# Side-chain substitutions in a minibinder against a Streptosporangiaceae Ig-like domain

A site that mixes exposed hydrophobic side chains with charged groups and open backbone poses a chemical problem: a binder must cover the nonpolar surface without depriving the polar groups of partners. Such a site, formed by strands and loops of an Ig-like domain-containing protein from Streptosporangiaceae, was the target for a ranked series of variants of a 66-residue helical minibinder.

Target sequence: MVSAPVTTTPGSDPKPVKPTGDAINVHKIRWTKAKGVSKGKKVQLTWWSGVEPCTVLDRVKVKETSKKVTITLYEGASPKAKNVSCIMIAVEKTTTVKLKKSLGKRKIVDGAKS

Starting binder sequence: DLIDYLRARARLAVAYLIQELQTKMSDRDFKRLIRLARMLAEGPDSERVIREVLRQAEELIRKYAQ

Folding the sequences together gives this model.
């Protein structure tokens, strides 16, 4: 097996993405992993999504209390996807958000669960 | 090619679940969905594996899409 990089290669890292802030038809999406990084000053989120530009991260909402950090991912279609057809496959993505206070012992909760 | 066809159907079903239905799912079923997504991303070449992914994805669609 030639070890060429492809989106389906086992062990591939999630694609890092940043919020665009301009997505259309925005909706919540659940994350699968949330990890404190940078000595707890940031949280790295991992989730399954679709192919850009048809599916882009719009924004990340962070709500902090003394007991928990609630993180909600919002996705939608990019305006750049106008007249673009994207293959319908699941793609793993990651993004990192900054907290106002270090995570400490606070629990990280998904704001997209309903 | 039959395997390519089945793989495309499985990918479509899992992507639909991820993008449209996943926030409605129980935690147990969400974890099942994520396992299916990871299996497809690993590039299975077995017809048996791909058919099982498709079967489970279609089961989840029947449960949550109506």
């Amino acid at each position: 097996m030639v070890s060429a990089p492809v989106t389906t290669t086992p062990g591939s890292d999630p694609k890092p993405v940043k919020p665009t802030g301009d997505a259309i038809n925005v909706h919540k999406i659940r994350w699968t992993k949330a990890k404190g990084v940078s000595k707890g000053k940031k949280v790295q989120l991992t989730w399954w999504s679709g192919v850009e530009p048809c599916t882009v991260l719009d924004r990340v909402k962070v709500k902090e209390t003394s007991k928990k950090v609630t993180i909600t991912l919002y996705e939608g279609a990019s305006p750049k996807a106008k007249n673009v057809s994207c293959i319908m496959i699941a793609v793993e993505k990651t993004t990192t958000v900054k907290l106002k206070k270090s995570l400490g012992k606070r629990k990280i909760v998904d704001g997209a669960k309903s | 090619d039959l395997i390519d066809y089945l793989r495309a159907r499985a990918r479509l079903a899992v992507a639909y679940l991820i993008q449209e239905l996943q926030t409605k799912m129980s935690d147990r079923d969400f974890k099942r969905l994520i396992r299916l997504a990871r299996m497809l991303a690993e590039g299975p070449d077995s017809e048996r594996v791909i058919r099982e992914v498709l079967r489970q994805a279609e089961e989840l669609i029947r449960k949550y899409a109506q």

All structures and changes in binding described here were predicted, not measured.

In the starting model, binder helix 1 lay against the target's Met88, Ile89, Trp48, Ile29 and Arg30. Helix 2 covered target Thr32 and Trp48 and formed salt bridges with Arg30, Glu92 and Lys113. Each design was made from, and compared with, the best so far, termed the incumbent.

## Gln19→Tyr + Gly43→Asn

Predicted binding was far weaker with Gln19→Tyr + Gly43→Asn. On helix 1, Gln19 had only grazed the target, whereas tyrosine pressed against target Ser49, Gly50 and Met88 and hydrogen-bonded to the Gly50 backbone. Asn43, in a binder loop, found no steady partner, and neighbouring Glu42 lost target Pro10. Either a crowded ring or the loss of a flexible glycine could have been responsible.

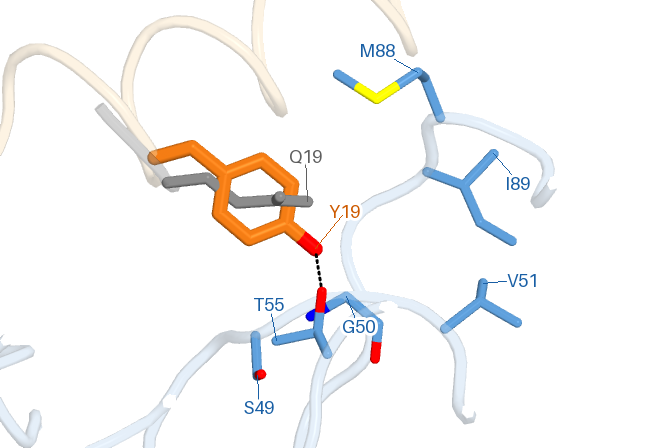
Gln19→Tyr near target Ser49, Gly50 and Met88, with the old side chain gray, the new one orange and target residues blue. These views use one predicted model apiece and draw its polar contacts as dashes; the text goes by what most predictions agree on, which may be fewer bonds.

## Ala37→Trp

Ala37→Trp, on helix 2, was expected to hurt binding. Alanine had rested on target Trp48, while the indole also reached Ser49, Gly50 and Met88 through Ala90. The pose shifted, and binder Leu12 and Ala15 lost their hold on the target's Met88 loop, although Arg11 and Val14 now met it. The large ring apparently made room by displacing helix 1.

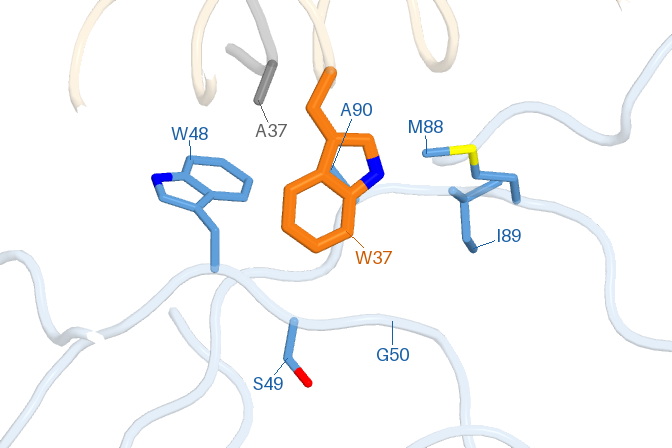
Ala37→Trp with target Trp48, Met88 and Ile89.

## Arg38→Tyr

Arg38→Tyr left predicted binding about the same. This helix 2 residue still lay against target Trp48, and its salt bridge with Glu92 became a hydrogen bond. Tyrosine, like arginine, offers a nonpolar body and a polar tip, which may explain the even exchange.

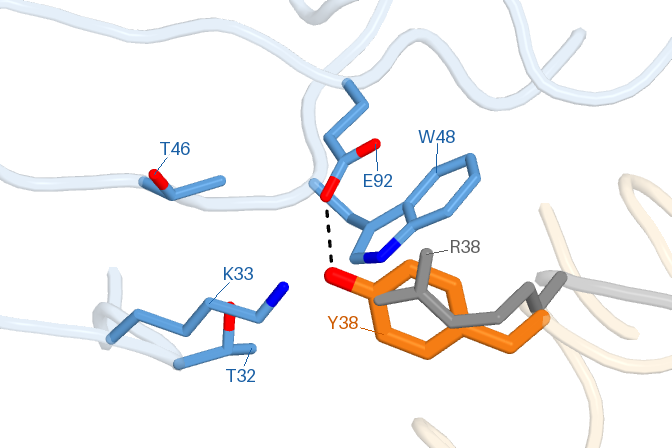
Arg38→Tyr with target Trp48 and Glu92.

## Ile34→Ala

Ile34→Ala strengthened predicted binding, and this design became the incumbent. Isoleucine on helix 2 had sat against target Thr32 and Trp48, which alanine scarcely reached. Elsewhere, binder Phe30 gained target Trp31, Thr23 gained target Ala112, and the Gln22 backbone hydrogen-bonded to target Arg30. Removing a branched side chain plausibly let the surrounding surface settle closer.

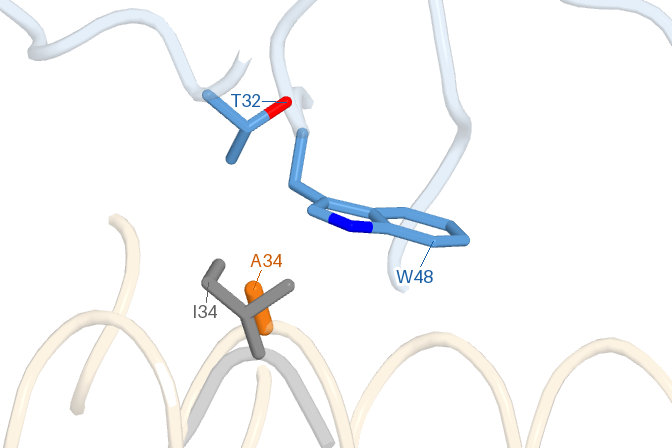
Ile34→Ala with target Thr32 and Trp48.

## Arg11→Asn

Arg11→Asn, on helix 1, was expected to help and was carried forward with Ala34. Both side chains contacted target Ile89, while the recently formed Gln22 backbone bond and Thr23 contact disappeared from the binder. The contacts therefore did not explain the gain.

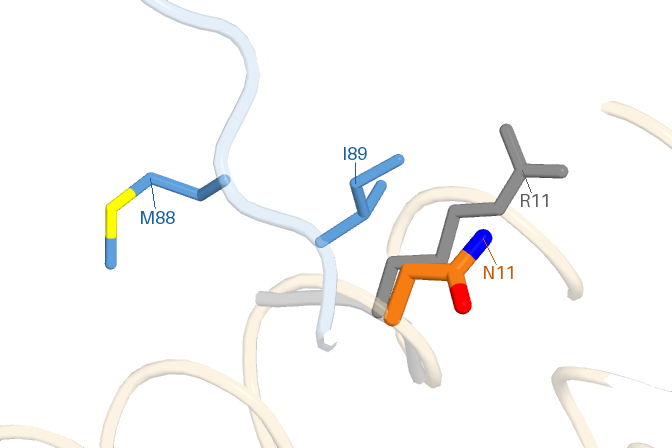
Arg11→Asn beside target Met88 and Ile89.

## Gln19→Asn + Ser26→Thr

Combining Gln19→Asn + Ser26→Thr weakened predicted binding. The shorter amide lost glutamine's faint contacts with target His27, Gly50, Thr55 and Met88, while threonine in the binder's loop brushed target Arg30 as serine had. Asparagine's low helix propensity may have contributed, but neither mutation was tested alone.

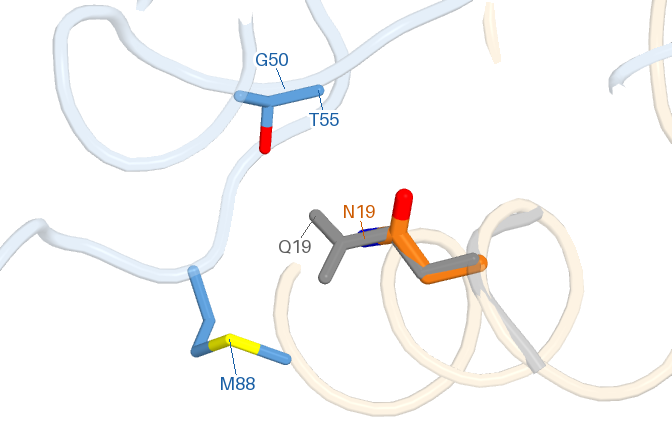
Gln19→Asn near target Gly50, Thr55 and Met88.

## Gln22→Ser

With Gln22→Ser, predicted binding was essentially unchanged. Glutamine on helix 1 had lain across target Ile29 and Arg30 and hydrogen-bonded to the Arg30 backbone. Serine instead bonded to Arg30 through its own backbone, and binder Thr23 regained target Ala112. Losses and gains seemed to cancel, and the incumbent stood.

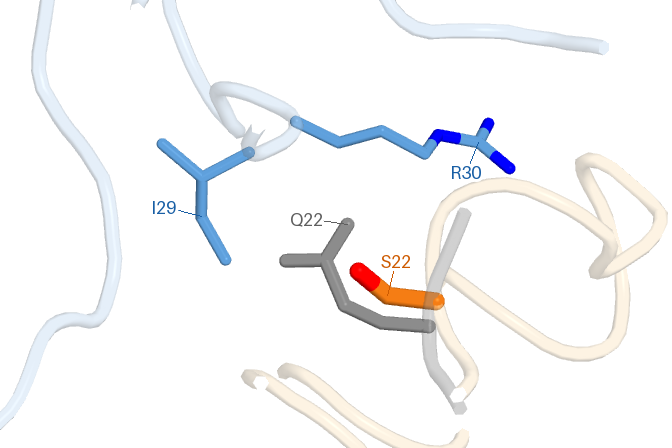
Gln22→Ser with target Ile29 and Arg30.

## Leu12→Ala

Leu12→Ala was expected neither to help nor to hurt, and was not retained. Truncating this helix 1 side chain left only a glancing contact with target Met88, suggesting that leucine's hydrophobic bulk brought little net benefit.

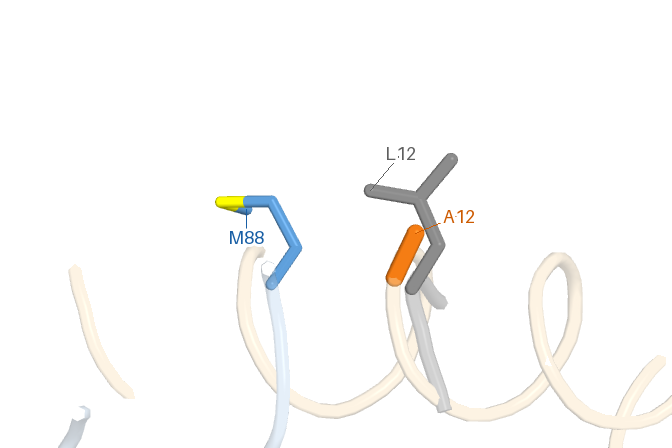
Leu12→Ala beside target Met88.

## Leu12→Ala + Gln22→Ser

Together, Leu12→Ala + Gln22→Ser gave stronger predicted binding, and both joined Asn11 and Ala34 in the incumbent. Ala12 now sat against target Met88, Ser22 made its backbone bond to target Arg30, and binder Thr23 met both Lys28 and Ala112 of the target. Since neither mutation had helped alone, helix 1 may have needed trimming at both points before it could seat better.

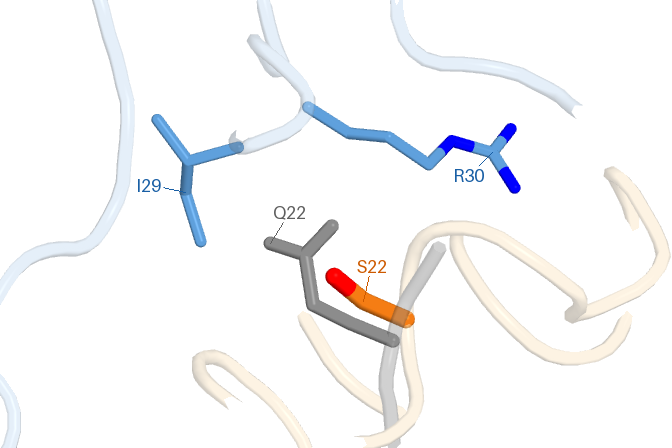
Gln22→Ser in the paired design, with target Ile29 and Arg30.

## Arg38→Lys

Arg38→Lys made no appreciable difference to predicted binding. Lysine preserved both the contact with target Trp48 and the salt bridge with Glu92, consistent with its similar aliphatic stem and positive charge. The incumbent kept arginine.

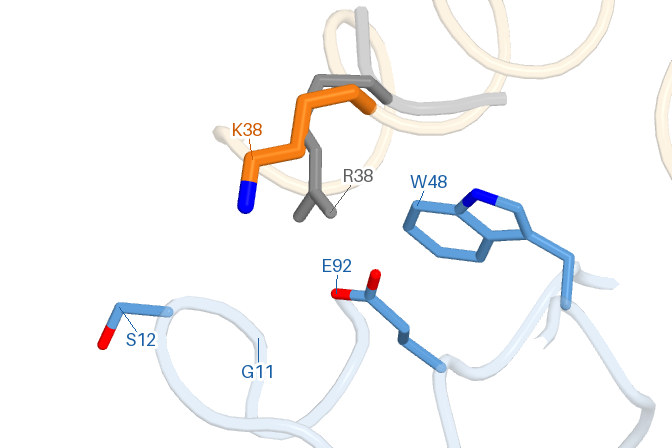
Arg38→Lys with target Trp48 and Glu92.

## Asp27→Thr

Predicted binding held level after Asp27→Thr on helix 2. Aspartate's salt bridges with target Arg30 and Lys113 gave way to marginal contacts. Ion pairs often repay little more than the cost of shedding water, which may be why these seemed dispensable.

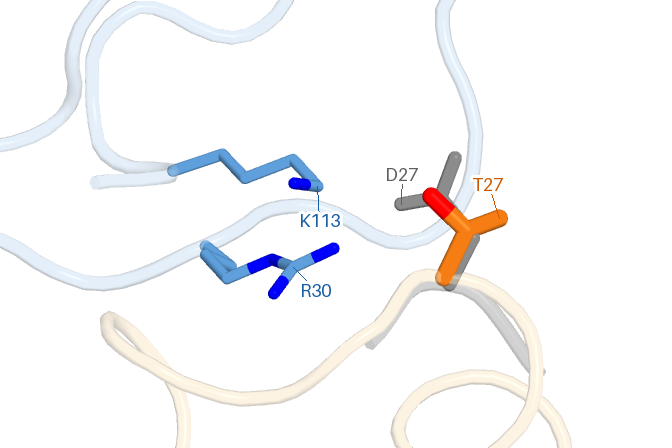
Asp27→Thr with target Arg30 and Lys113.

## Asn11→Trp + Asp27→Tyr

Asn11→Trp + Asp27→Tyr was expected to hurt. Tryptophan extended the contact with target Ile89 to Ala90, while tyrosine gave up both salt bridges and merely skimmed target Arg30. Because threonine had lost those bridges without penalty, aromatic bulk at one or both positions seemed the likelier cause.

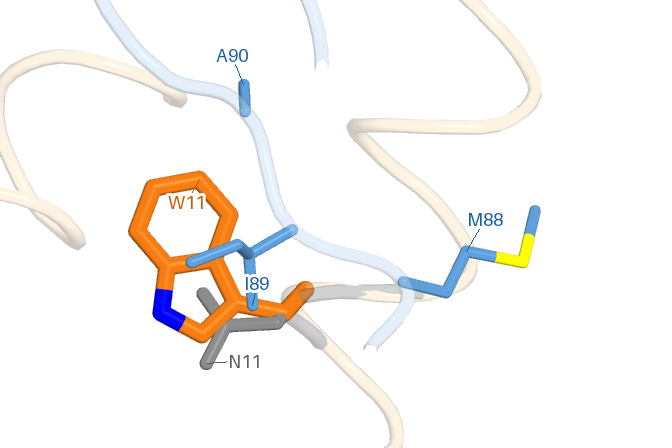
Asn11→Trp near target Met88, Ile89 and Ala90.

## Ser22→Val

Predicted binding was weaker with Ser22→Val. Valine kept the backbone bond to target Arg30 and added contact with Ile29 and Arg30, so no lost interaction accounted for the result. As the longer glutamine had been accommodated earlier, branching close to the helix backbone was a more plausible fault than size alone.

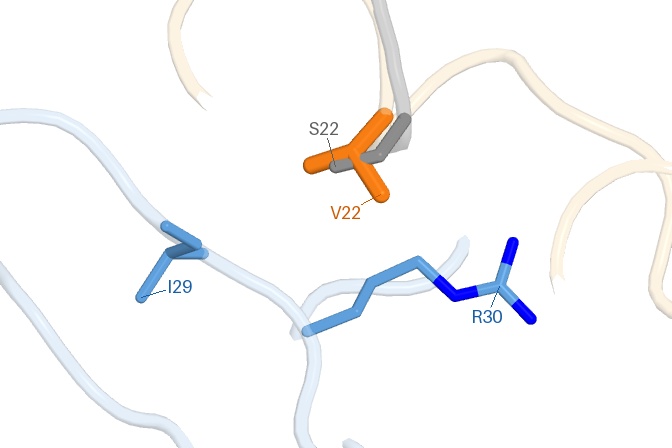
Ser22→Val with target Ile29 and Arg30.

## Gln19→Ile

Gln19→Ile was expected to be neutral. Like glutamine, isoleucine only brushed target His27, Ile29, Gly50 and Thr55, and a new backbone hydrogen bond between binder Ala12 and target Met88 brought no evident advantage. The amide at position 19 thus appeared unnecessary.

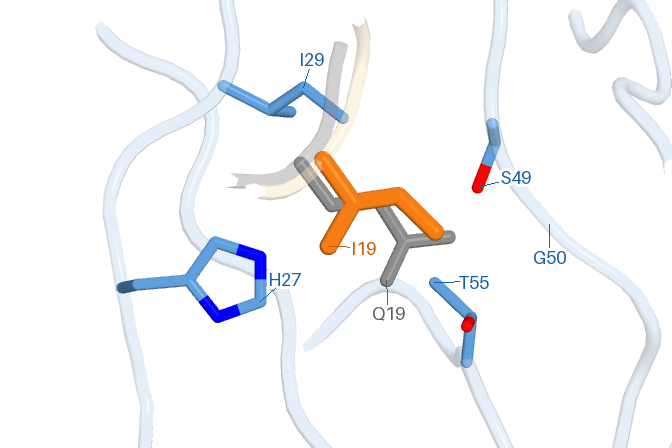
Gln19→Ile near target His27, Ile29, Gly50 and Thr55.

## Ala12→Trp

Ala12→Trp left predicted binding much as it was. Both residues contacted target Met88, and the indole found no further partner. Its extra bulk may have been directed toward solvent.

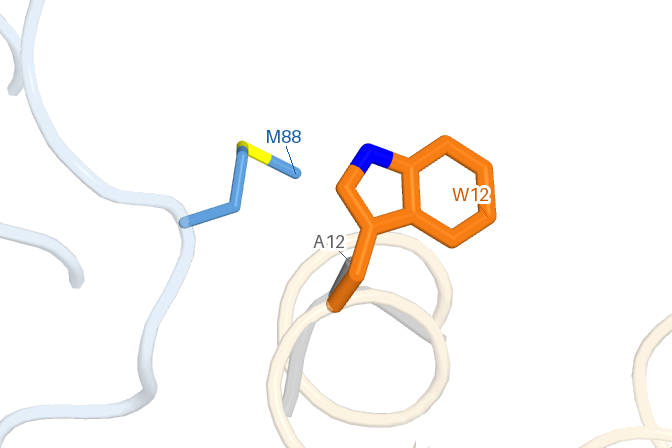
Ala12→Trp beside target Met88.

## Ser22→Ala

Ser22→Ala roughly matched the incumbent in predicted binding. The backbone bond to target Arg30 persisted, and binder Ile18 gained contact with target Ile29. Serine's value therefore seemed to lie in its small, unbranched shape more than in its hydroxyl.

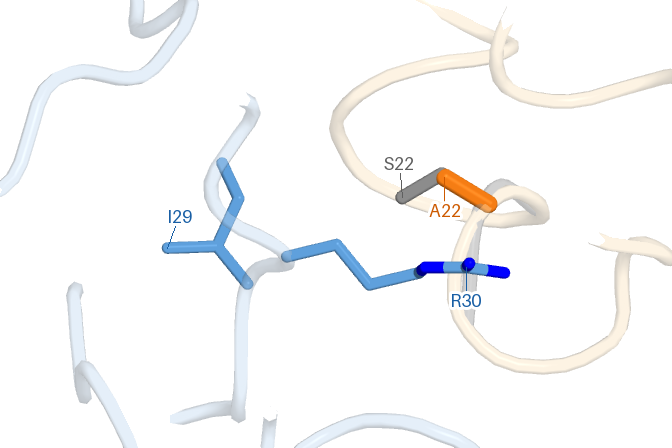
Ser22→Ala with target Ile29 and Arg30.

## Arg11→Asn + Leu12→Ala + Gln22→Ser + Ile34→Ala

The best design overall carried these four mutations, each to a smaller side chain. Its predicted binding was far stronger than that of the start, and its interface was modelled with confidence.

Final binder sequence: DLIDYLRARANAAVAYLIQELSTKMSDRDFKRLARLARMLAEGPDSERVIREVLRQAEELIRKYAQ

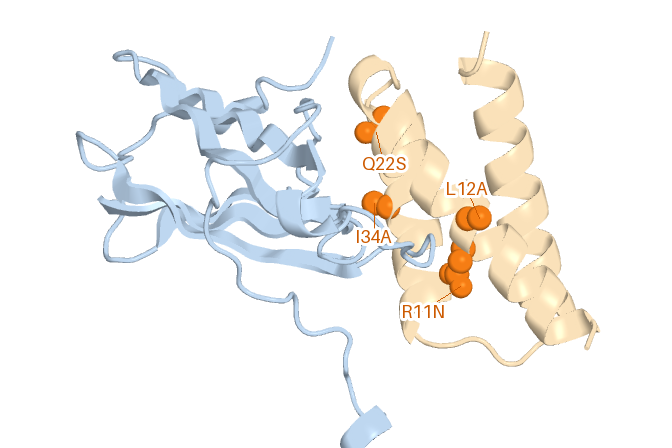
The final complex, with the target pale blue, the binder pale orange and side chains that differ from the start as orange spheres.

The predictions favoured a binder that covered two hydrophobic patches closely. Binder Ile18, Ala37, Arg38 and Ala41 surrounded target Trp48, while the compact Asn11, Ala12 and Ala15 met target Met88 and Ile89. Alongside, the aromatic Phe30 covered target Arg30 through Thr32, and the binder's backbone supplied hydrogen bonds, from residues 22 and 25 to target Arg30 and from residue 23 to target Ser114.

Among the positions varied, the models preferred alanine at 34 and 37, asparagine over arginine at 11, and a small unbranched residue at 22. The gain at 22 appeared when Leu12 became alanine, although tryptophan at 12 was then tolerated. Position 38 accepted side chains able to span target Trp48 and offer Glu92 a polar partner, and position 27 did not need its charge. The predictions argued against a large ring at 37 and valine at 22, and less certainly against the mutations tested only in unfavourable pairs, including tyrosine or asparagine at 19 and aromatics at 11 and 27. Overall, they favoured a close fit of the helices over extra contact from larger side chains.